Designing a minibinder against prefoldin subunit 2

The target is prefoldin subunit 2 from the beetle Acanthoscelides obtectus. Its binding site combines a pair of strands with neighbouring helices, offering backbone hydrogen bonds, nonpolar surface and several charged side chains.

Target sequence: MSSNPKKKAEILNAFQALRQEQRALSSKLSEIEQDLNEHKMVIDTLKNVNEDRRCFRLVGGILTERKVKDVLPALLTNQLKLIELIAKLNEQILKKGQEINEYREKHNINFVGLDTPKAEEPQAATPSEPRGNVLVS

The starting binder, 72 residues long: NEIEIILKMMAKAEKYLESKGLEYLAVGDNAVVIIFPDDDEDSEISEEEREKIKKMLKKLVKLRKLLRKLLQ

Co-folded model of the target and the binder:
Amino acid sequence: MSSNPKKKAEILNAFQALRQEQRALSSKLSEIEQDLNEHKMVIDTLKNVNEDRRCFRLVGGILTERKVKDVLPALLTNQLKLIELIAKLNEQILKKGQEINEYREKHNINFVGLDTPKAEEPQAATPSEPRGNVLVS
Amino acid sequence: NEIEIILKMMAKAEKYLESKGLEYLAVGDNAVVIIFPDDDEDSEISEEEREKIKKMLKKLVKLRKLLRKLLQ
């Protein structure tokens, strides 16, 4: 019979899927912002070290011996890529939020207790540092 | 609890590196290790010691990834 309850469930499932996508984007943004902050800290540390000093770099499970002067440009290049990725993620999060609001209004979804996802504070906006590694530098 | 165990394991690995004159610097999912100024010159690290450093760094990267997941 009536597709009313079935259609309502489909609408709510689609709404929750949109919110899940936005949460996943926000989580990814937080990871990338933490990576950017780590790059900033390590770049600052290496700038204060003799550029000819030897060091080891582990990338993708491969350990290579480098000098500081060779590592700094690689980190700076990665930092720029992270900045660009952050900008793209922020744009995607904004677009998803608009999509969520439009869907909510189109289907008159106003649940008490359904968290409006408070994108007001993307977790990535706070500087959160992994413990232990960064503090020692 | 699980987070504190991971932090202790990471601290232990970092102390091992420090005892060899090395400092671990985390960068995303990877690592950089600076050889402190030891002076030296000798500067050659044996192949055996290089393998121990590699194992320790891989361990630190894995523990750090696990910690980041637990803190989310």

At the outset, the binder's first strand lies against target His39 and Val42, while its second helix reaches target Phe56, Leu63, Asp35 and Glu38. Every structure and binding outcome described here is computed, and none is measured. Each design mutates the best binder so far, called the parent, and only an improvement replaces it.

1. Binder Ile34, on the second strand, only grazes target Arg54 and Cys55. If we mutate isoleucine 34 to phenylalanine, which way does predicted binding move? Downward, most likely. Phe34 rests against target Phe56 and forms a backbone hydrogen bond with it, but the bulky ring may cost more than these contacts repay.

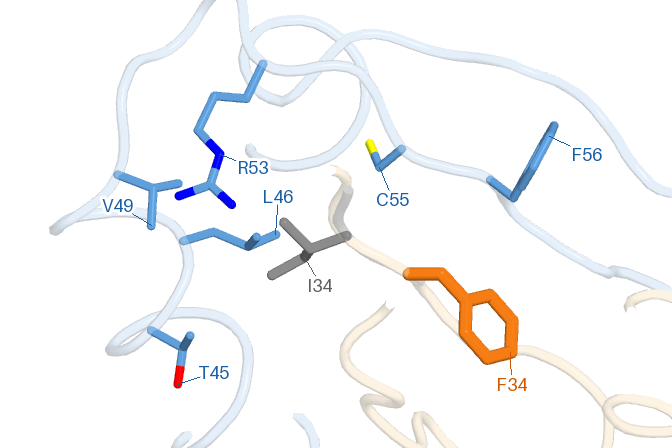
Isoleucine 34 (gray) to phenylalanine (orange), with target residues in blue, including Leu46, Cys55 and Phe56. Throughout, dashed lines are the polar contacts of just the one model drawn; the text counts only contacts that most of the models share.

2. Binder Asp29 sits in a loop with no lasting target contact. What is the expected result of aspartate 29 to alanine? Probably unchanged binding, so the parent stays. Ala29 merely brushes target Asp35, suggesting that this side chain contributes little.

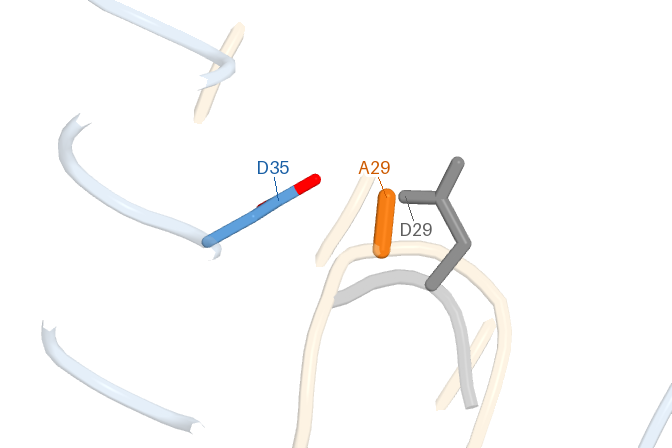
Aspartate 29 to alanine, with target Asp35.

3. Binder Ile34 still makes only glancing contact with target Arg54 and Cys55. Does isoleucine 34 to alanine compromise binding? No, it is a predicted improvement, and this design becomes the parent. Ala34 forms a backbone hydrogen bond with target Phe56, although binder Ala31 loses one with target Leu58. A small side chain plausibly lets the strands settle together.

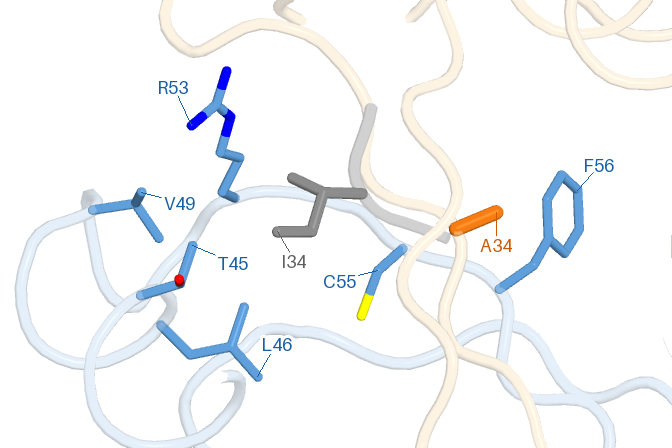
Isoleucine 34 to alanine, with target Leu46, Cys55 and Phe56.

4. Binder Glu23 has no steady partner, Val27 touches target His39, Val42 and Leu75, Ala34 pairs with target Phe56, and Asp38 forms a salt bridge with target Arg53. Is combining glutamate 23 to glutamine, valine 27 to alanine, alanine 34 to leucine and aspartate 38 to glutamate beneficial, detrimental or neutral? Detrimental, by prediction. Leu34 adds packing against Phe56, but Ala27 loses Leu75 and Glu38 lacks the salt bridge. No single mutation can be blamed.

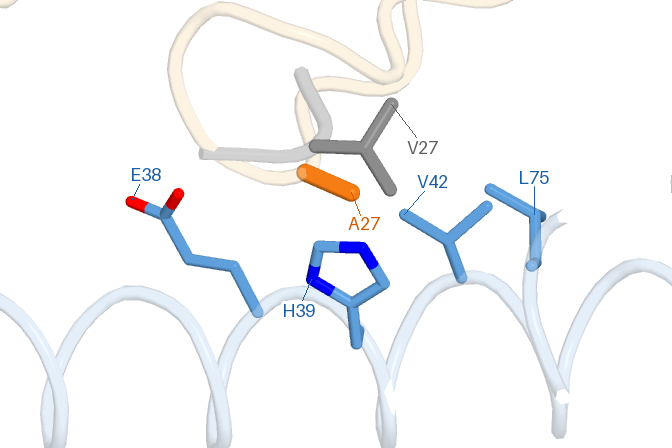
Valine 27 to alanine, with target His39, Val42 and Leu75.

5. Binder Ala26 skims target Glu38 and Val42, Val27 meets target His39, Val42 and Leu75, Val33 touches target Cys55 and Val71, and Ile53 leans on target Phe56. Is binding impaired by alanine 26 to valine, valine 27 to phenylalanine, valine 33 to proline and isoleucine 53 to tyrosine? Yes, it is predicted to suffer severely. The binder cannot be placed reliably, so its contacts are unknown. Proline may disrupt the second strand, or the larger side chains may crowd the interface.

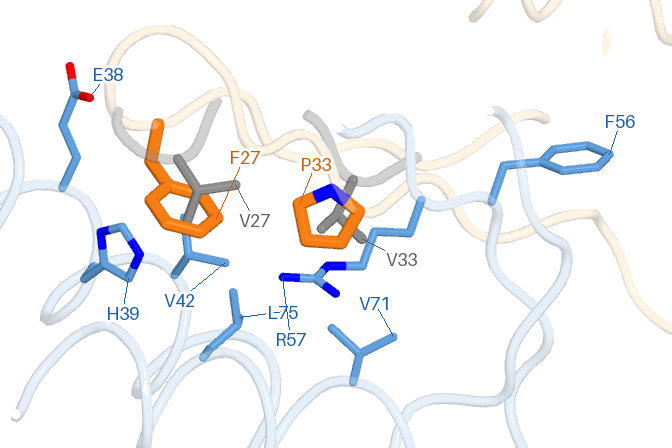
Valine 27 to phenylalanine and valine 33 to proline, overlaid on the parent's pose, with target His39, Val42, Arg57 and Val71.

6. Binder Asp38, in a loop, lies against target Arg53 and pairs with its charge. Does aspartate 38 to asparagine compromise recognition of the target? Yes, modelled recognition weakens. Asn38 is similar in size but neutral, and hardly reaches Arg53, so lost charge attraction is a likely cause.

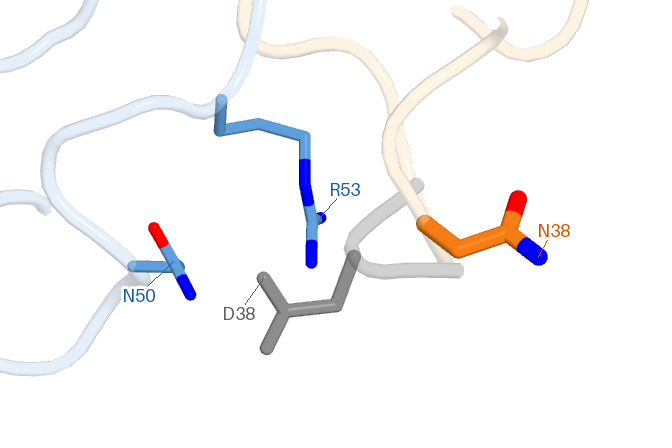
Aspartate 38 to asparagine, with target Asn50 and Arg53.

7. Binder Val27 contacts target His39, Val42 and Leu75, Asn30 brushes target residues 58 to 60, Val32 pairs and packs with target Leu58, and Arg50 touches target Phe56 and Leu63. Where does predicted binding go with valine 27 to alanine, asparagine 30 to glutamine, valine 32 to glutamate and arginine 50 to methionine? Sharply downward. Ala27 keeps only His39, Gln30 stays peripheral, Glu32 keeps only its backbone bond, and Met50 loses Leu63. Thinner packing and a charge beside nonpolar Leu58 could both contribute.

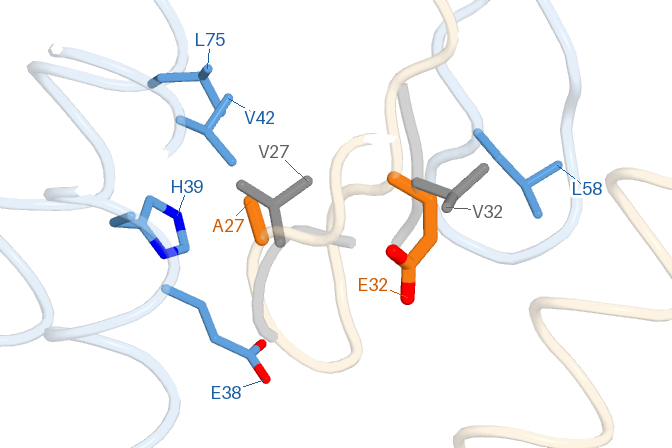
Valine 27 to alanine and valine 32 to glutamate, with target His39, Val42, Leu58 and Leu75.

8. Binder Val32, on the second strand, meets target Leu58 through both backbone and side chain. What should we expect from valine 32 to alanine? Predicted binding improves, making this the new parent. Ala32 keeps the backbone hydrogen bond without the packing, and binder Arg64 gains a salt bridge to target Asp35. A methyl group may simply fit this junction more comfortably.

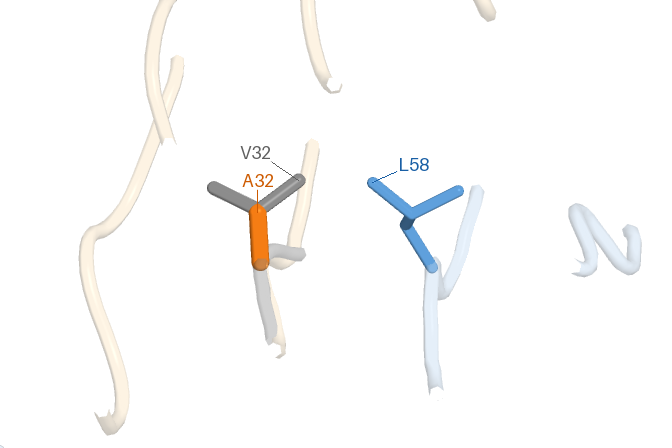
Valine 32 to alanine, with target Leu58.

9. Binder Ala34 pairs with the backbone of target Phe56. Does alanine 34 to serine compromise binding relative to the parent? Yes, according to the prediction. The backbone bond survives, but binder Ile35 loses contact with target Arg53. Since serine is also small, its polar hydroxyl may be the problem.

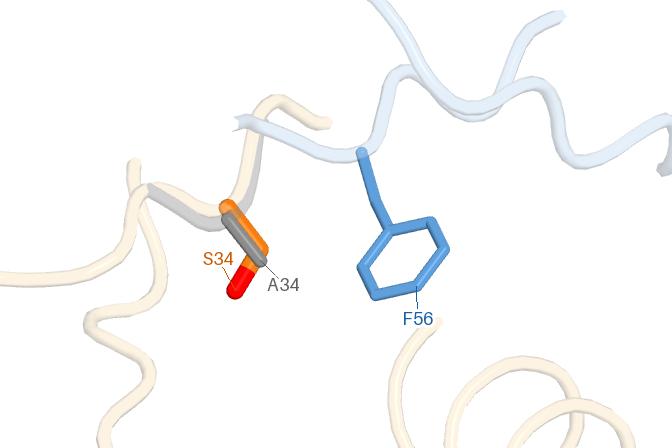
Alanine 34 to serine, with target Phe56.

10. Binder Leu25, on the first strand, rests on target Val42. Would you call leucine 25 to arginine beneficial, detrimental or neutral? It is computed to be neutral, and leucine stays. Arg25 still touches Val42, perhaps because its hydrocarbon stem can stand in for leucine.

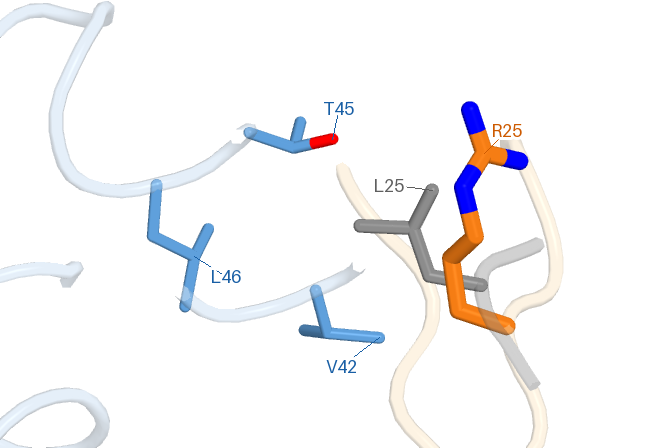
Leucine 25 to arginine, with target Val42, Thr45 and Leu46.

11. Binder Val27 touches target His39, Val42 and Leu75. On the binder's second helix, Arg50 packs and hydrogen bonds with target Leu63, Lys58 meets target Leu58 and Gly61, and Leu71 has no steady partner. Is binding impaired by valine 27 to glutamine, arginine 50 to phenylalanine, lysine 58 to arginine and leucine 71 to threonine? Yes, modelled binding falls. Gln27 loses Val42, Phe50 trades the hydrogen bond for contact with target Phe56, and Arg58 bonds to the Gly61 backbone. Polarity at position 27 may hurt, but its effect is not isolated.

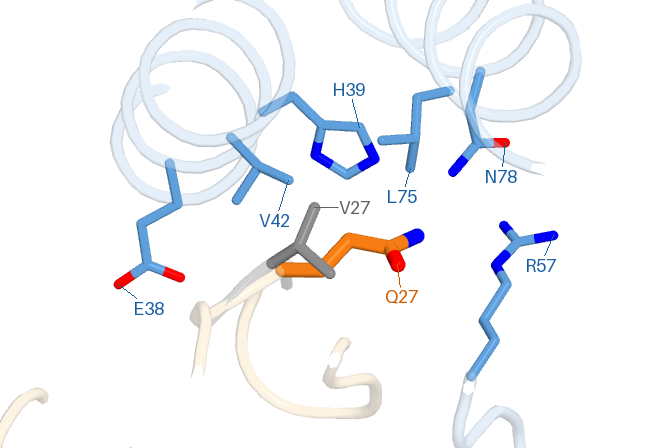
Valine 27 to glutamine, with target His39, Val42 and Leu75.

12. Binder Ala26 grazes target Glu38 and Val42, and Val33 grazes target residues 55 to 57 and Val71. Binder Phe36 hydrogen bonds to target Arg53 and Arg54 and lies against Arg54 and Phe56, while binder Ile53 also touches Phe56. Do alanine 26 to proline, valine 33 to isoleucine, phenylalanine 36 to leucine and isoleucine 53 to valine compromise recognition? No, predicted recognition improves, and all four pass into the parent. Ile33 now presses on target Cys55, Arg57 and Val71, Leu36 adds Cys55, and Pro26 and Val53 keep the earlier contacts. Fuller packing along the strand may explain the gain, though credit belongs to the group.

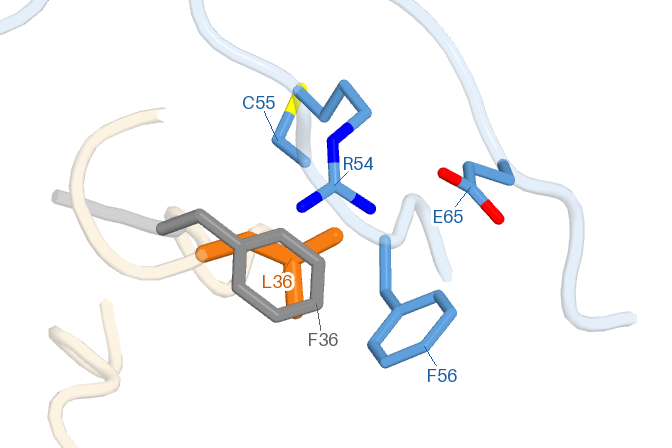
Phenylalanine 36 to leucine, with target Arg54, Cys55, Phe56 and Glu65.

13. Binder Val27 nestles among target His39, Val42 and Leu75. If the parent acquires valine 27 to alanine alone, which way does modelled binding move? Most likely down. Ala27 only skims target Glu38, His39 and Val42, and binder Ile33 shifts from target Arg57 and Val71 to Leu75. Alanine appears too small to fill this space.

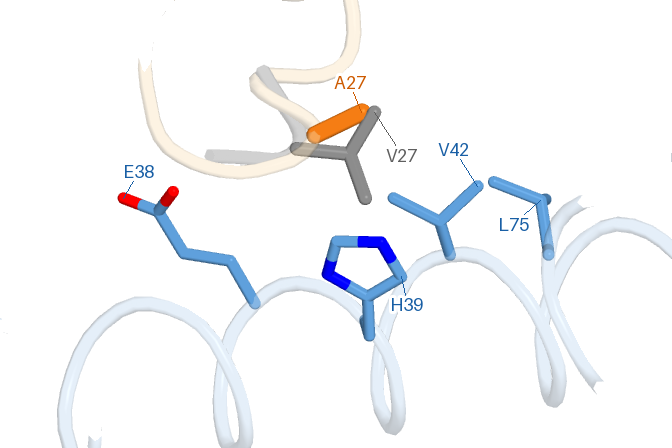
Valine 27 to alanine, with target Glu38, His39, Val42 and Leu75.

14. Binder Asn30, in a loop, shares a backbone hydrogen bond with target Gly60. What is the expected outcome of asparagine 30 to aspartate? Probably no change in binding, so asparagine stays. Asp30 makes the same bond, which presumably depends little on the side chain's charge.

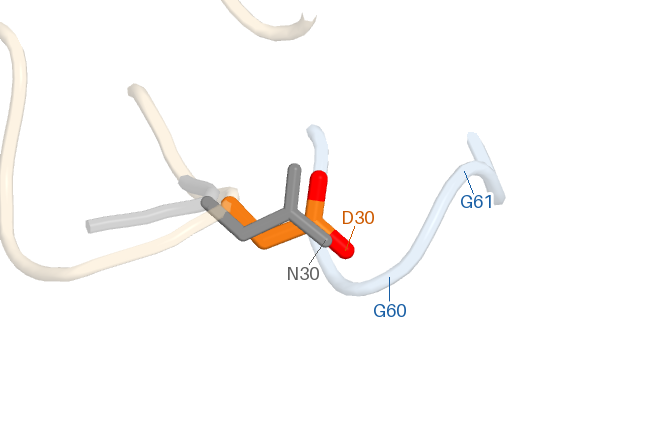
Asparagine 30 to aspartate, with target Gly60 and Gly61.

15. Binder Ala34 holds its backbone bond to target Phe56. Does alanine 34 to lysine compromise binding? Yes, and the predicted loss is large. The bond persists, but binder Val27 loses target Leu75 and binder Ile33 loses target Arg57. A long, charged side chain probably fits poorly here and disturbs the surrounding packing.

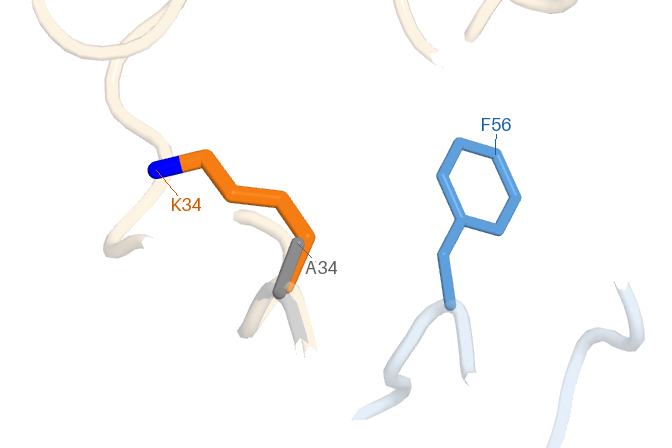
Alanine 34 to lysine, with target Phe56.

16. Binder Leu7, on the first helix, has no steady target contact, Val27 touches target His39, Val42 and Leu75, and binder Asp38 and Arg64 form salt bridges with target Arg53 and Glu38, respectively. Are leucine 7 to arginine, valine 27 to alanine, aspartate 38 to glutamate and arginine 64 to histidine together beneficial, detrimental or neutral? Neutral in the prediction, so the parent stands. Ala27 loosens its hold, binder Glu38 touches Arg53 without a salt bridge, and His64 packs and hydrogen bonds with target Glu38. Something apparently offsets the cost of Ala27, possibly His64, but this design cannot establish what.

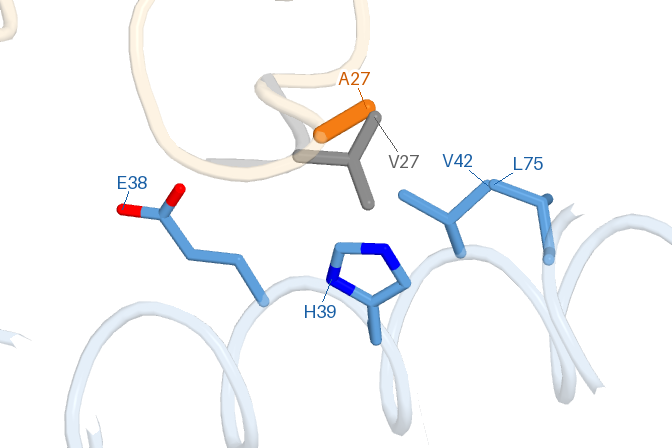
Valine 27 to alanine, with target Glu38, His39, Val42 and Leu75.

17. Binder Val27 contacts target His39, Val42 and Leu75, Asp29 brushes target Asp35, Ala34 pairs with target Phe56, and Arg50 touches Phe56 and bridges to target Glu65. Is binding impaired by valine 27 to alanine, aspartate 29 to alanine, alanine 34 to valine and arginine 50 to valine? Yes, computed binding drops steeply. Ala29 gains a backbone bond to Asp35 and Val34 stays paired, but Ala27 loses its packing and Val50 cannot form the salt bridge. Those losses and added bulk at position 34 may act together.

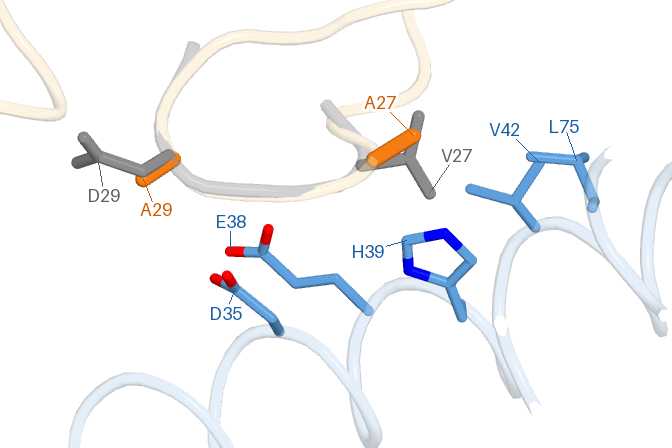
Valine 27 to alanine and aspartate 29 to alanine, with target Asp35, His39, Val42 and Leu75.

18. Binder Ala32 pairs with the backbone of target Leu58. Does alanine 32 to glycine compromise recognition? Yes, predicted recognition is far poorer. Gly32 keeps the bond, but binder Ile33 exchanges target Arg57 and Val71 for Leu75. Glycine's flexibility probably destabilizes the strand.

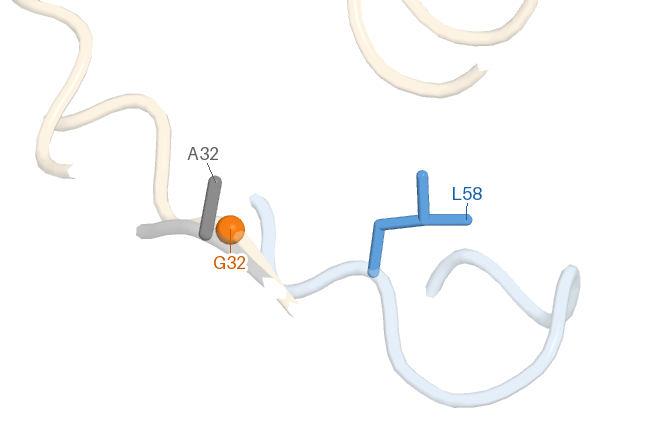
Alanine 32 to glycine, with target Leu58.

The best overall is design 12, which differs from the start by Pro26, Ala32, Ile33, Ala34, Leu36 and Val53. It is predicted to bind far better than the starting binder, and its interface is modelled with confidence.

Final sequence: NEIEIILKMMAKAEKYLESKGLEYLPVGDNAAIAILPDDDEDSEISEEEREKVKKMLKKLVKLRKLLRKLLQ

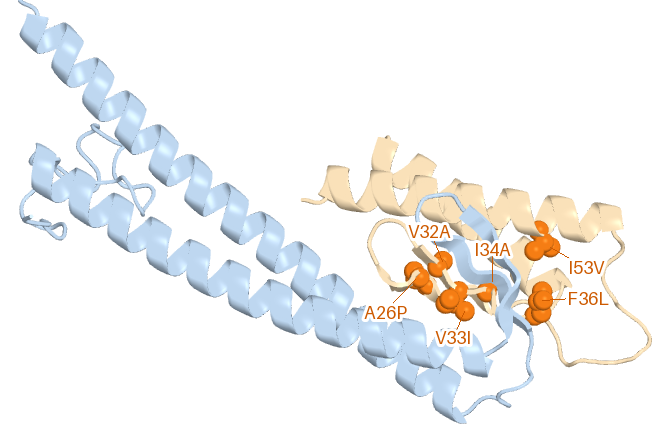
The whole final complex, with the target pale blue, the binder pale orange and side chains that differ from the start as orange spheres.

The predictions favor a binder that lays a strand alongside the target's own, with backbone hydrogen bonds from binder positions 30, 32, 34 and 36 to target Gly60, Leu58, Phe56 and Arg54. Alanine does best among the residues tried at 32 and 34, while position 27 favors valine against target His39, Val42 and Leu75. Aspartate at 38 suits target Arg53. Ile33 and Leu36 supply nonpolar packing, though their benefit is seen only within a group.

In the final model, the binder's second helix covers target Phe56, Leu58 and Leu63 with Val53, Lys54, Leu57, Lys58 and Val61. Its Arg50, Arg64 and Arg68 meet target Glu65, Glu38 and Asp35, although none of these helix positions is tested alone. Binder positions 25, 29 and 30 tolerate the single mutations tried. The predictions argue against bulky or polar side chains at 34, glycine at 32, shrinking Val27 on its own, and removing the negative charge at 38.